The target is an IclR-ED domain-containing protein from Gandjariella thermophila. The site is a partly hydrophobic helix face with neighbouring strand and loop residues, and the binder is a nanobody.

Target sequence: MSFLTGNKRGLSNLYLKRKEAALFQEIPPINGYPAVIFDEYADQRSRGACSVAVGMSDTLILAVPVQGTPQTKDPCGIAQQAAGLIIENIKGGV

Starting nanobody: QVQLQESGGGLVQAGGSLRLSCAASGTTSGIIYMGWYRQAPGKERELVAGITNHGRTRYADSVKSRFTISRDNAKNTVYLQMNSLKPEDTAVYYCAALNIALRPTFYWGQGTQVTVSS

In silico complex, binder last:
């Protein structure tokens, strides 16, 4: 579990890297928290990998990596599902 | 590390039933979710059914009322009871688990083939 800081509920440092990152996409909030797809060094979606970052607070980012294979067609959807499950677990309700 | 072992797949006539099992081993104390996904040839992998560590279940619309997910906490095992099978259910079925004990990690089994003949 990785946490970062900033005014996008922790995502500001990722936004500062937006132009340099190999992959940056805004996505709808996950369970009411702002979220992005982010990979600093490579876009690995065609290889079945995707990482979602969720801004949990001004000082906290949840990072959720998914690793799959080239046959994994929607790794970012899987990462978004996983992020939602983690948020519900942290809040004590599932 | 978590290892997932599926079993129970096979060939069955339309209208029949199968029960899939997935046993989790390794560092299982951090698992908060286990689920079944399926992938037919030429199709994307899709959620079939999932269950959380607190027992909340979720099903794809296409399998509601026909499939039931359950778990045996003592065995770290989840089951998928598949009734009223249709040829459209033909796919490789994959077990998955989300473990958060260290970094969040989504683990996959090797898959088990289910073939429903008409």

Numbering is sequential along each chain. At the start, the binder's CDR1 and CDR3 cover target I78, A82, L85, I86 and N89, its CDR2 meets target V94, and its framework adds hydrogen bonds to target Q71 and Q81. All structures and binding effects here are computed, not measured.

## Mutant 1

What does I32R+Y33I do in CDR1?

Predicted affinity is far lower. In the starting baseline, binder I32 rests against target I86 and N89, while binder Y33 lies on target L85 and hydrogen-bonds to Q81. The mutant has no reliable modelled placement. A charge beside a hydrophobic patch or the loss of the ring could be responsible.

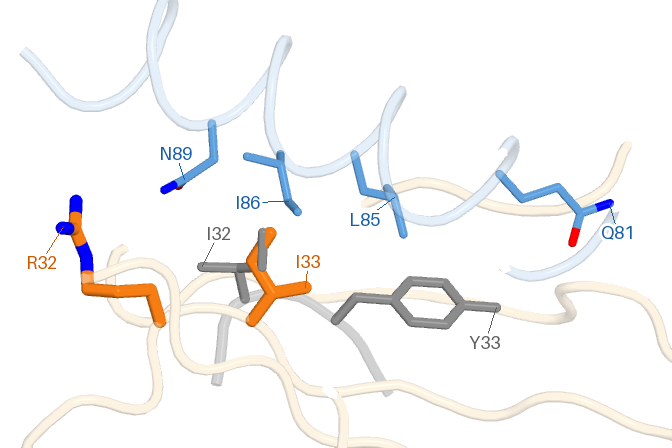
I32R+Y33I near target Q81, L85, I86 and N89, with old side chains gray, new ones orange and target residues blue. Dashes in these pictures mark polar contacts in a single prediction; a bond that most other predictions lack is treated as absent in the text.

## Mutant 2

How does Y33F+L102G+F106V fare, across CDR1 and CDR3?

The predicted effect is positive, and this becomes the baseline. Without the hydroxyl, binder F33 loses the hydrogen bond to target Q81 but stays on L85. Binder V106 only grazes target V66 and A82, whereas F106 pressed against target I78 and A82. Binder position 102 makes no lasting contact before or after.

Elsewhere, framework E44 and R45 gain contacts with target D74 and T72, respectively. A less bulky CDR3 may let the framework settle closer, though no single change can be credited.

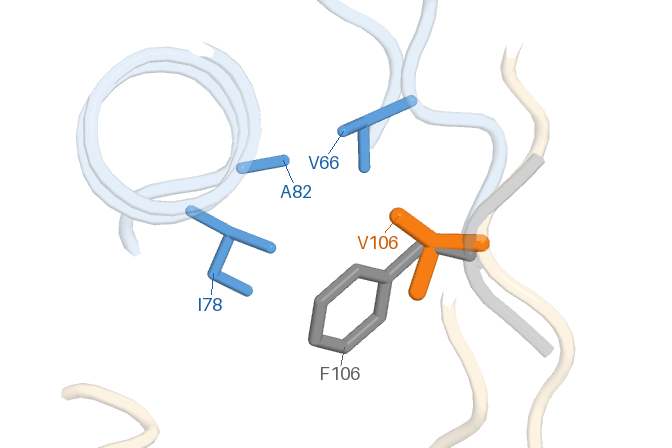
F106V beside target V66, I78 and A82.

## Mutant 3

What happens with L98Y+I100T+P104K in CDR3?

It has a strongly negative predicted effect. All three original residues touch target I86, and binder L98 also reaches target A82 and L85. The mutant's position is uncertain, but adding bulk, polarity and charge probably suits this nonpolar patch poorly.

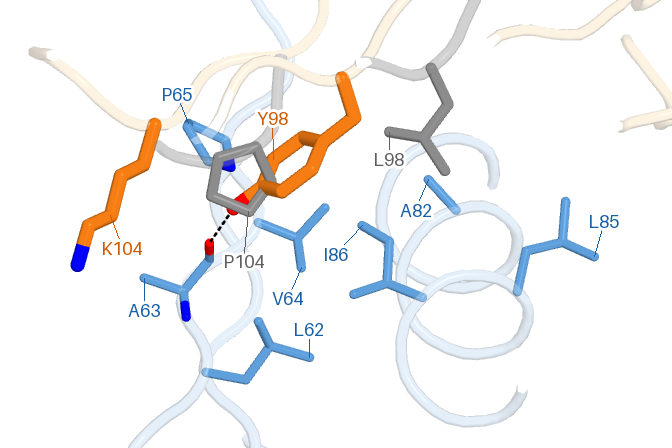
L98Y and P104K among target L62 to P65, A82, L85 and I86.

## Mutant 4

And P104W alone, in the same loop?

Predicted affinity falls sharply. Binder P104 sits against target I86, and with tryptophan no dependable complex emerges. Proline is compact and restricts the backbone, so a large indole may crowd the site or alter the loop's shape.

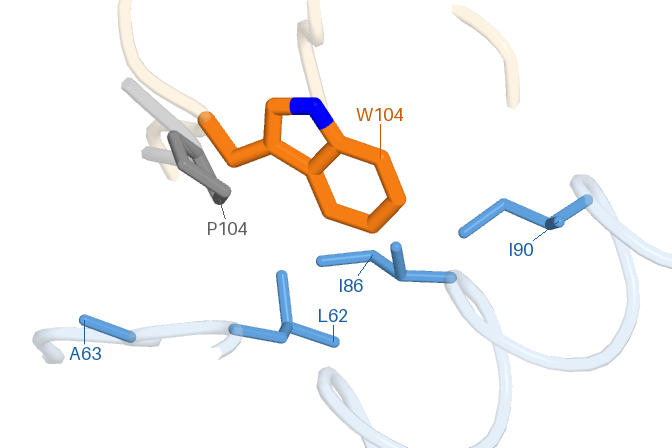
P104W, overlaid on the baseline pose, near target L62, A63, I86 and I90.

## Mutant 5

What comes of I100L in CDR3?

The result is much lower predicted affinity. Binder I100 contacts target I86, while the leucine version cannot be placed with confidence. These residues are equal in size and similarly hydrophobic, which suggests that isoleucine's branching next to the backbone matters.

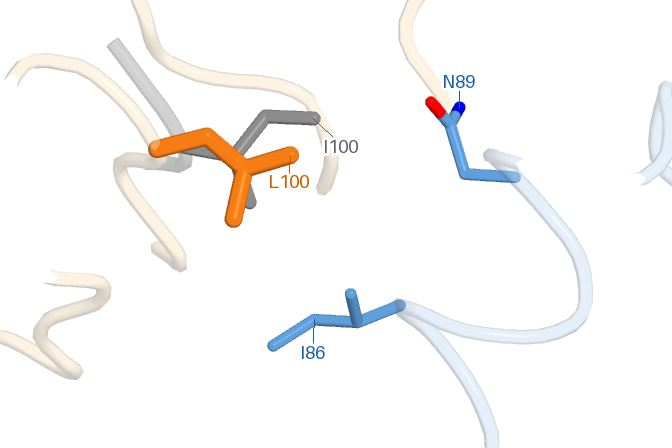
I100L beside target I86 and N89.

## Mutant 6

How does F33L in CDR1 compare with the baseline?

Its predicted effect is heavily negative. Binder F33 lies against target L85, and the mutant's contacts are unresolved. Leucine keeps the hydrophobic character, so the broad, flat ring may be what this spot needs.

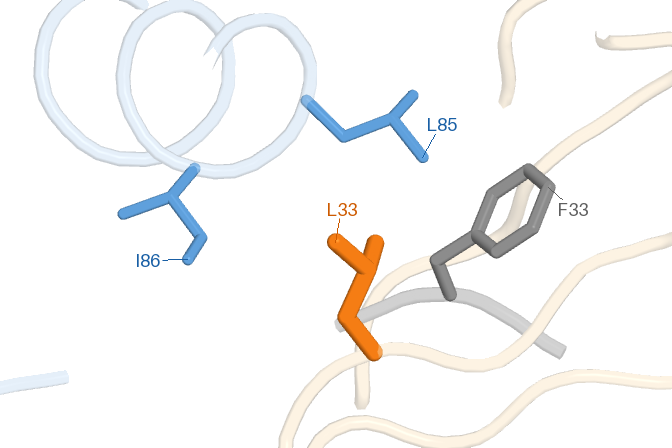
F33L next to target L85 and I86.

## Mutant 7

What about F33Y+N53S, in CDR1 and CDR2?

Predicted affinity drops steeply. In the baseline, binder F33 covers target L85 and binder N53 hydrogen-bonds to target N89; the mutant finds no clear binding arrangement. Serine may be too short for that bond. Tyrosine was accommodated in the starting design, but its hydroxyl could also contribute to the loss here.

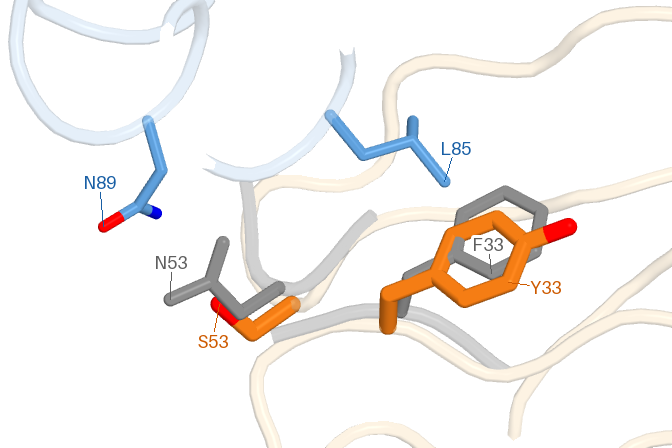
F33Y+N53S, superimposed on the baseline pose, with target L85 and N89.

## Mutant 8

Where does R56Y+N99S, in CDR2 and CDR3, lead?

Predicted affinity is higher, and both changes enter the baseline. Binder Y56 rests on target V94 as arginine did, and binder T52 now touches that valine too. Neither asparagine nor serine at binder position 99 holds a steady target contact, so any effect there is probably indirect, perhaps through loop shape. This comparison does not separate the two changes.

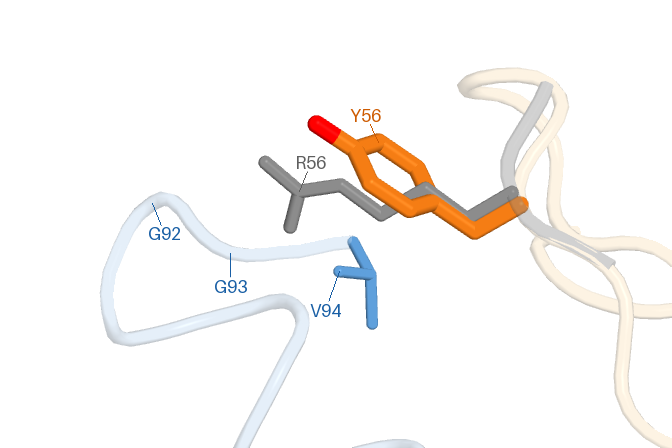
R56Y beside target G92, G93 and V94.

## Mutant 9

What is the effect of Y56R+R58N+V106N, spanning CDR2 and CDR3?

The prediction is strongly negative. In the baseline, binder Y56 meets target V94, binder R58 leans on target L85 and forms a salt bridge with E88, and binder V106 brushes target P65, V66 and A82. No trustworthy pose remains. Removing the salt bridge's positive charge is a plausible cause, as is putting an amide near nonpolar residues.

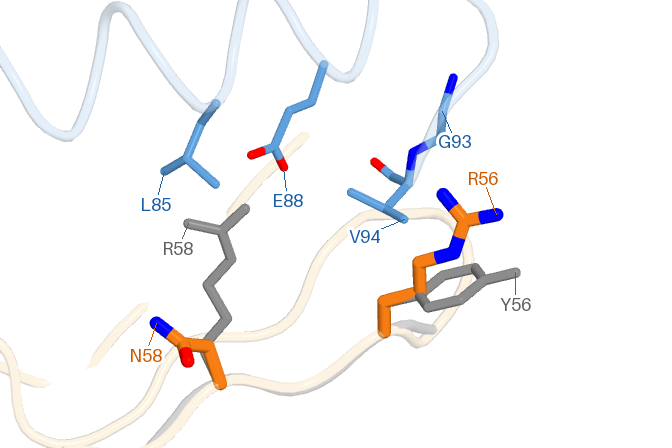
Y56R and R58N, laid onto the baseline pose, near target L85, E88, G93 and V94.

## Mutant 10

How does R58K in CDR2 fare by itself?

Much lower affinity is predicted, and the binding geometry becomes uncertain. Lysine keeps the charge, so charge alone seems insufficient. Arginine's longer reach and flat guanidinium group may be needed to pair with target E88 while lying against L85.

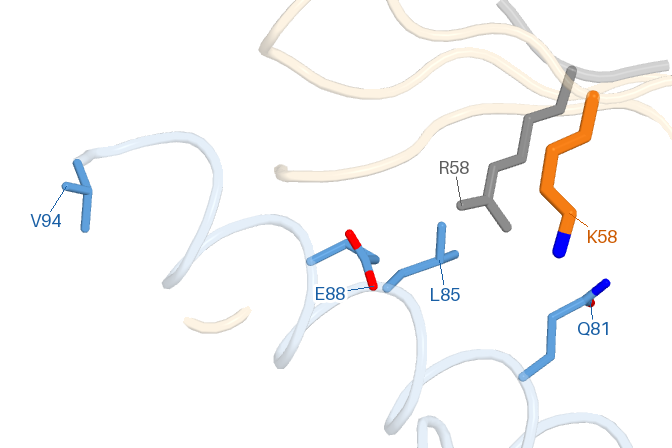
R58K with target Q81, L85, E88 and V94.

## Mutant 11

What does the CDR2 pair H54N+R58K do?

It lowers predicted affinity greatly. Binder H54 contacts target G93 and V94, and binder R58 pairs with target E88, but their replacements cannot be reliably located. Because R58K alone causes a large loss, this says little about H54N.

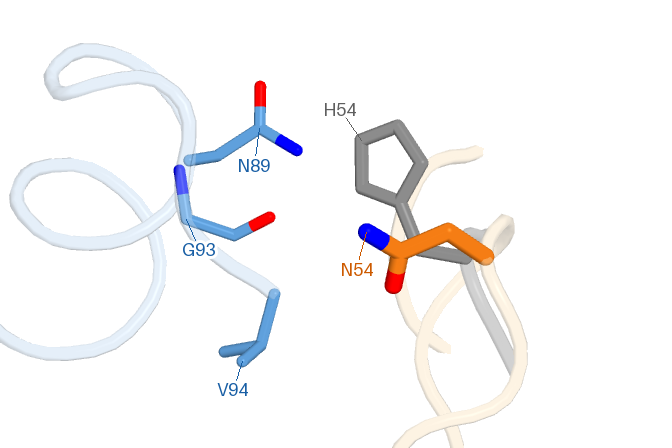
H54N, overlaid on the baseline pose, near target N89, G93 and V94.

## Mutant 12

What follows from T52I+N53S+R103P, in CDR2 and CDR3?

A large negative effect is predicted. Before the changes, binder T52 touches target V94, binder N53 bonds to target N89, and binder R103 skims target P65. Afterwards there is no convincing fit. N53S is shared with mutant 7, which casts suspicion on it, but the bulkier isoleucine or proline's backbone constraint could also matter.

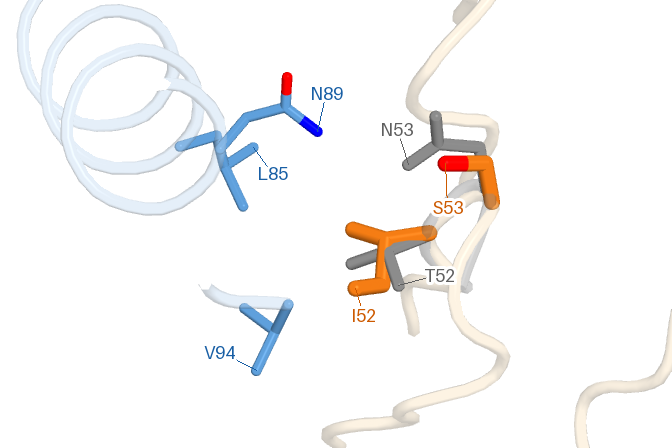
T52I and N53S, superimposed on the baseline pose, with target L85, N89 and V94.

## Mutant 13

How does I100L+V106T behave in CDR3?

Predicted affinity is far below the baseline's. Binder I100 sits on target I86 and binder V106 lightly meets target P65, V66 and A82, whereas the mutant's interface is undefined. I100L was damaging alone in an earlier baseline, so the threonine cannot be judged separately.

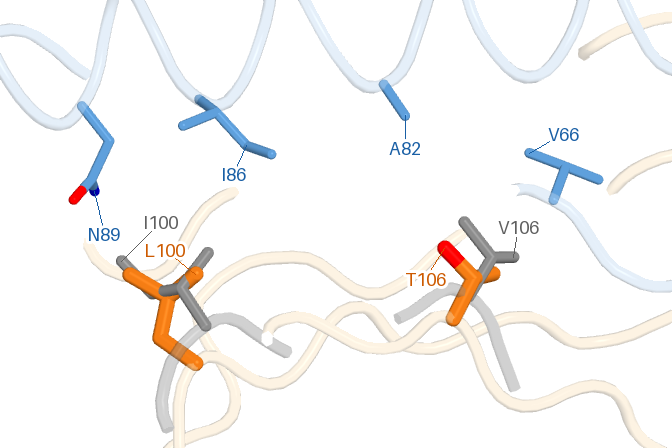
I100L+V106T, laid onto the baseline pose, near target V66, A82, I86 and N89.

## Mutant 14

What happens with N53L alone in CDR2?

The predicted effect is severely negative, with no settled pose. Leucine is close to asparagine in size but cannot make its side-chain hydrogen bond to target N89. Together with the serine mutants, this suggests that the position needs both polarity and reach.

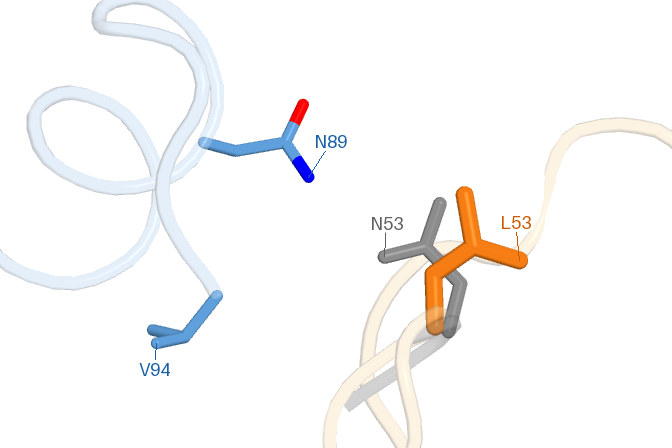
N53L, overlaid on the baseline pose, beside target N89 and V94.

## Mutant 15

What does Y56R in CDR2 do on its own?

Predicted affinity rises, making this the baseline. Both residues lie against target V94, so the contacts do not explain the gain. The design now differs from mutant 2 only by N99S, which points to serine as the useful change in mutant 8. It also suggests that mutant 9 suffers from its other changes.

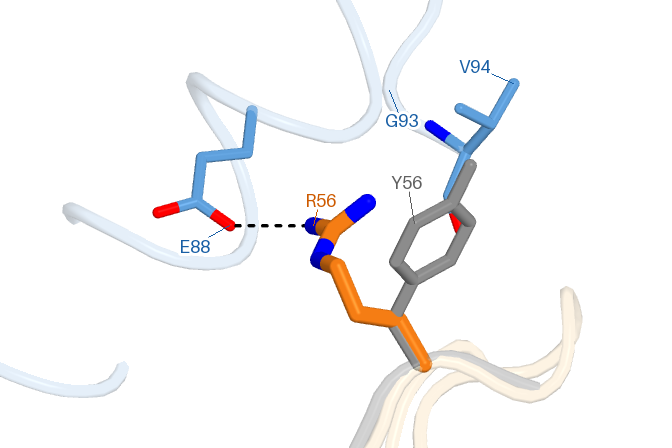
Y56R near target E88, G93 and V94.

## Mutant 16

How does L98V in CDR3 compare?

Predicted affinity is lower, and the baseline stands. Binder L98 spans target A82, L85 and I86, while valine retains only I86. The shorter side chain appears to leave part of the hydrophobic helix face uncovered.

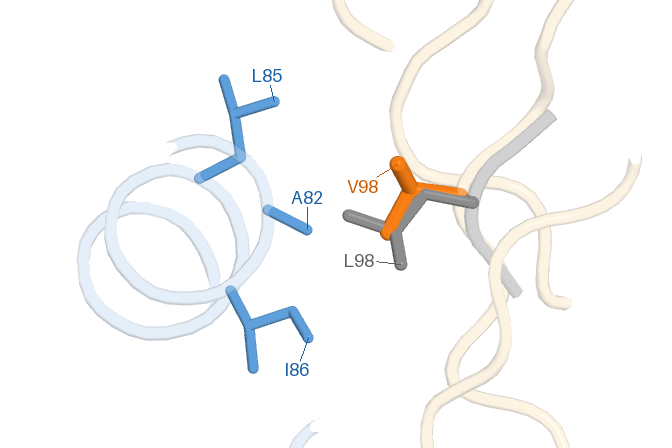
L98V beside target A82, L85 and I86.

## The resulting design

Mutant 15 is the best overall, with far higher predicted affinity than the start and a confidently modelled interface. It carries Y33F+N99S+L102G+F106V.

Final nanobody: QVQLQESGGGLVQAGGSLRLSCAASGTTSGIIFMGWYRQAPGKERELVAGITNHGRTRYADSVKSRFTISRDNAKNTVYLQMNSLKPEDTAVYYCAALSIAGRPTVYWGQGTQVTVSS

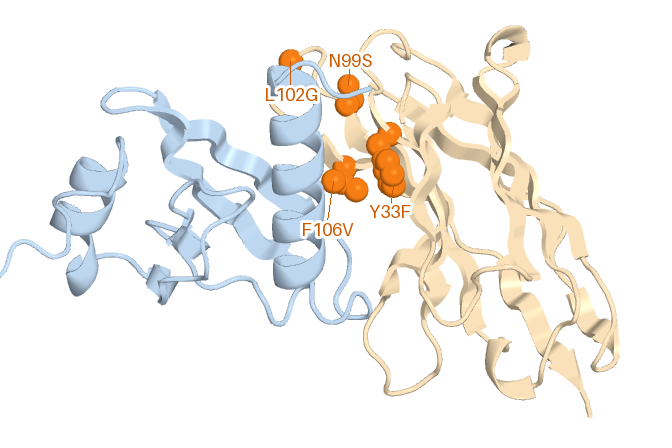
The final complex, with the target pale blue, the binder pale orange and side chains that differ from the start as orange spheres.

## What does this target want from a binder?

The predictions favor closely fitted hydrophobic side chains over target A82, L85 and I86. On the binder, that means an aromatic ring at 33, leucine's reach at 98, isoleucine at 32 and 100, and a compact proline at 104. Beside this patch, they favor binder N53, modelled in several baselines bonding to target N89, and binder R58 paired with target E88.

Binder H54 and R56 cover target V94, with arginine preferred to tyrosine at 56. Framework Y37, Q39, R45 and W108 supply further modelled hydrogen bonds, though no mutant tests them. Serine is favored at binder position 99, while G102 and V106 are supported only in combination with F33.

The predictions argue against adding charge or bulk around target I86, shortening binder L98, or assuming that similar residues are interchangeable: I100L, F33L and R58K each bring a large loss of predicted affinity.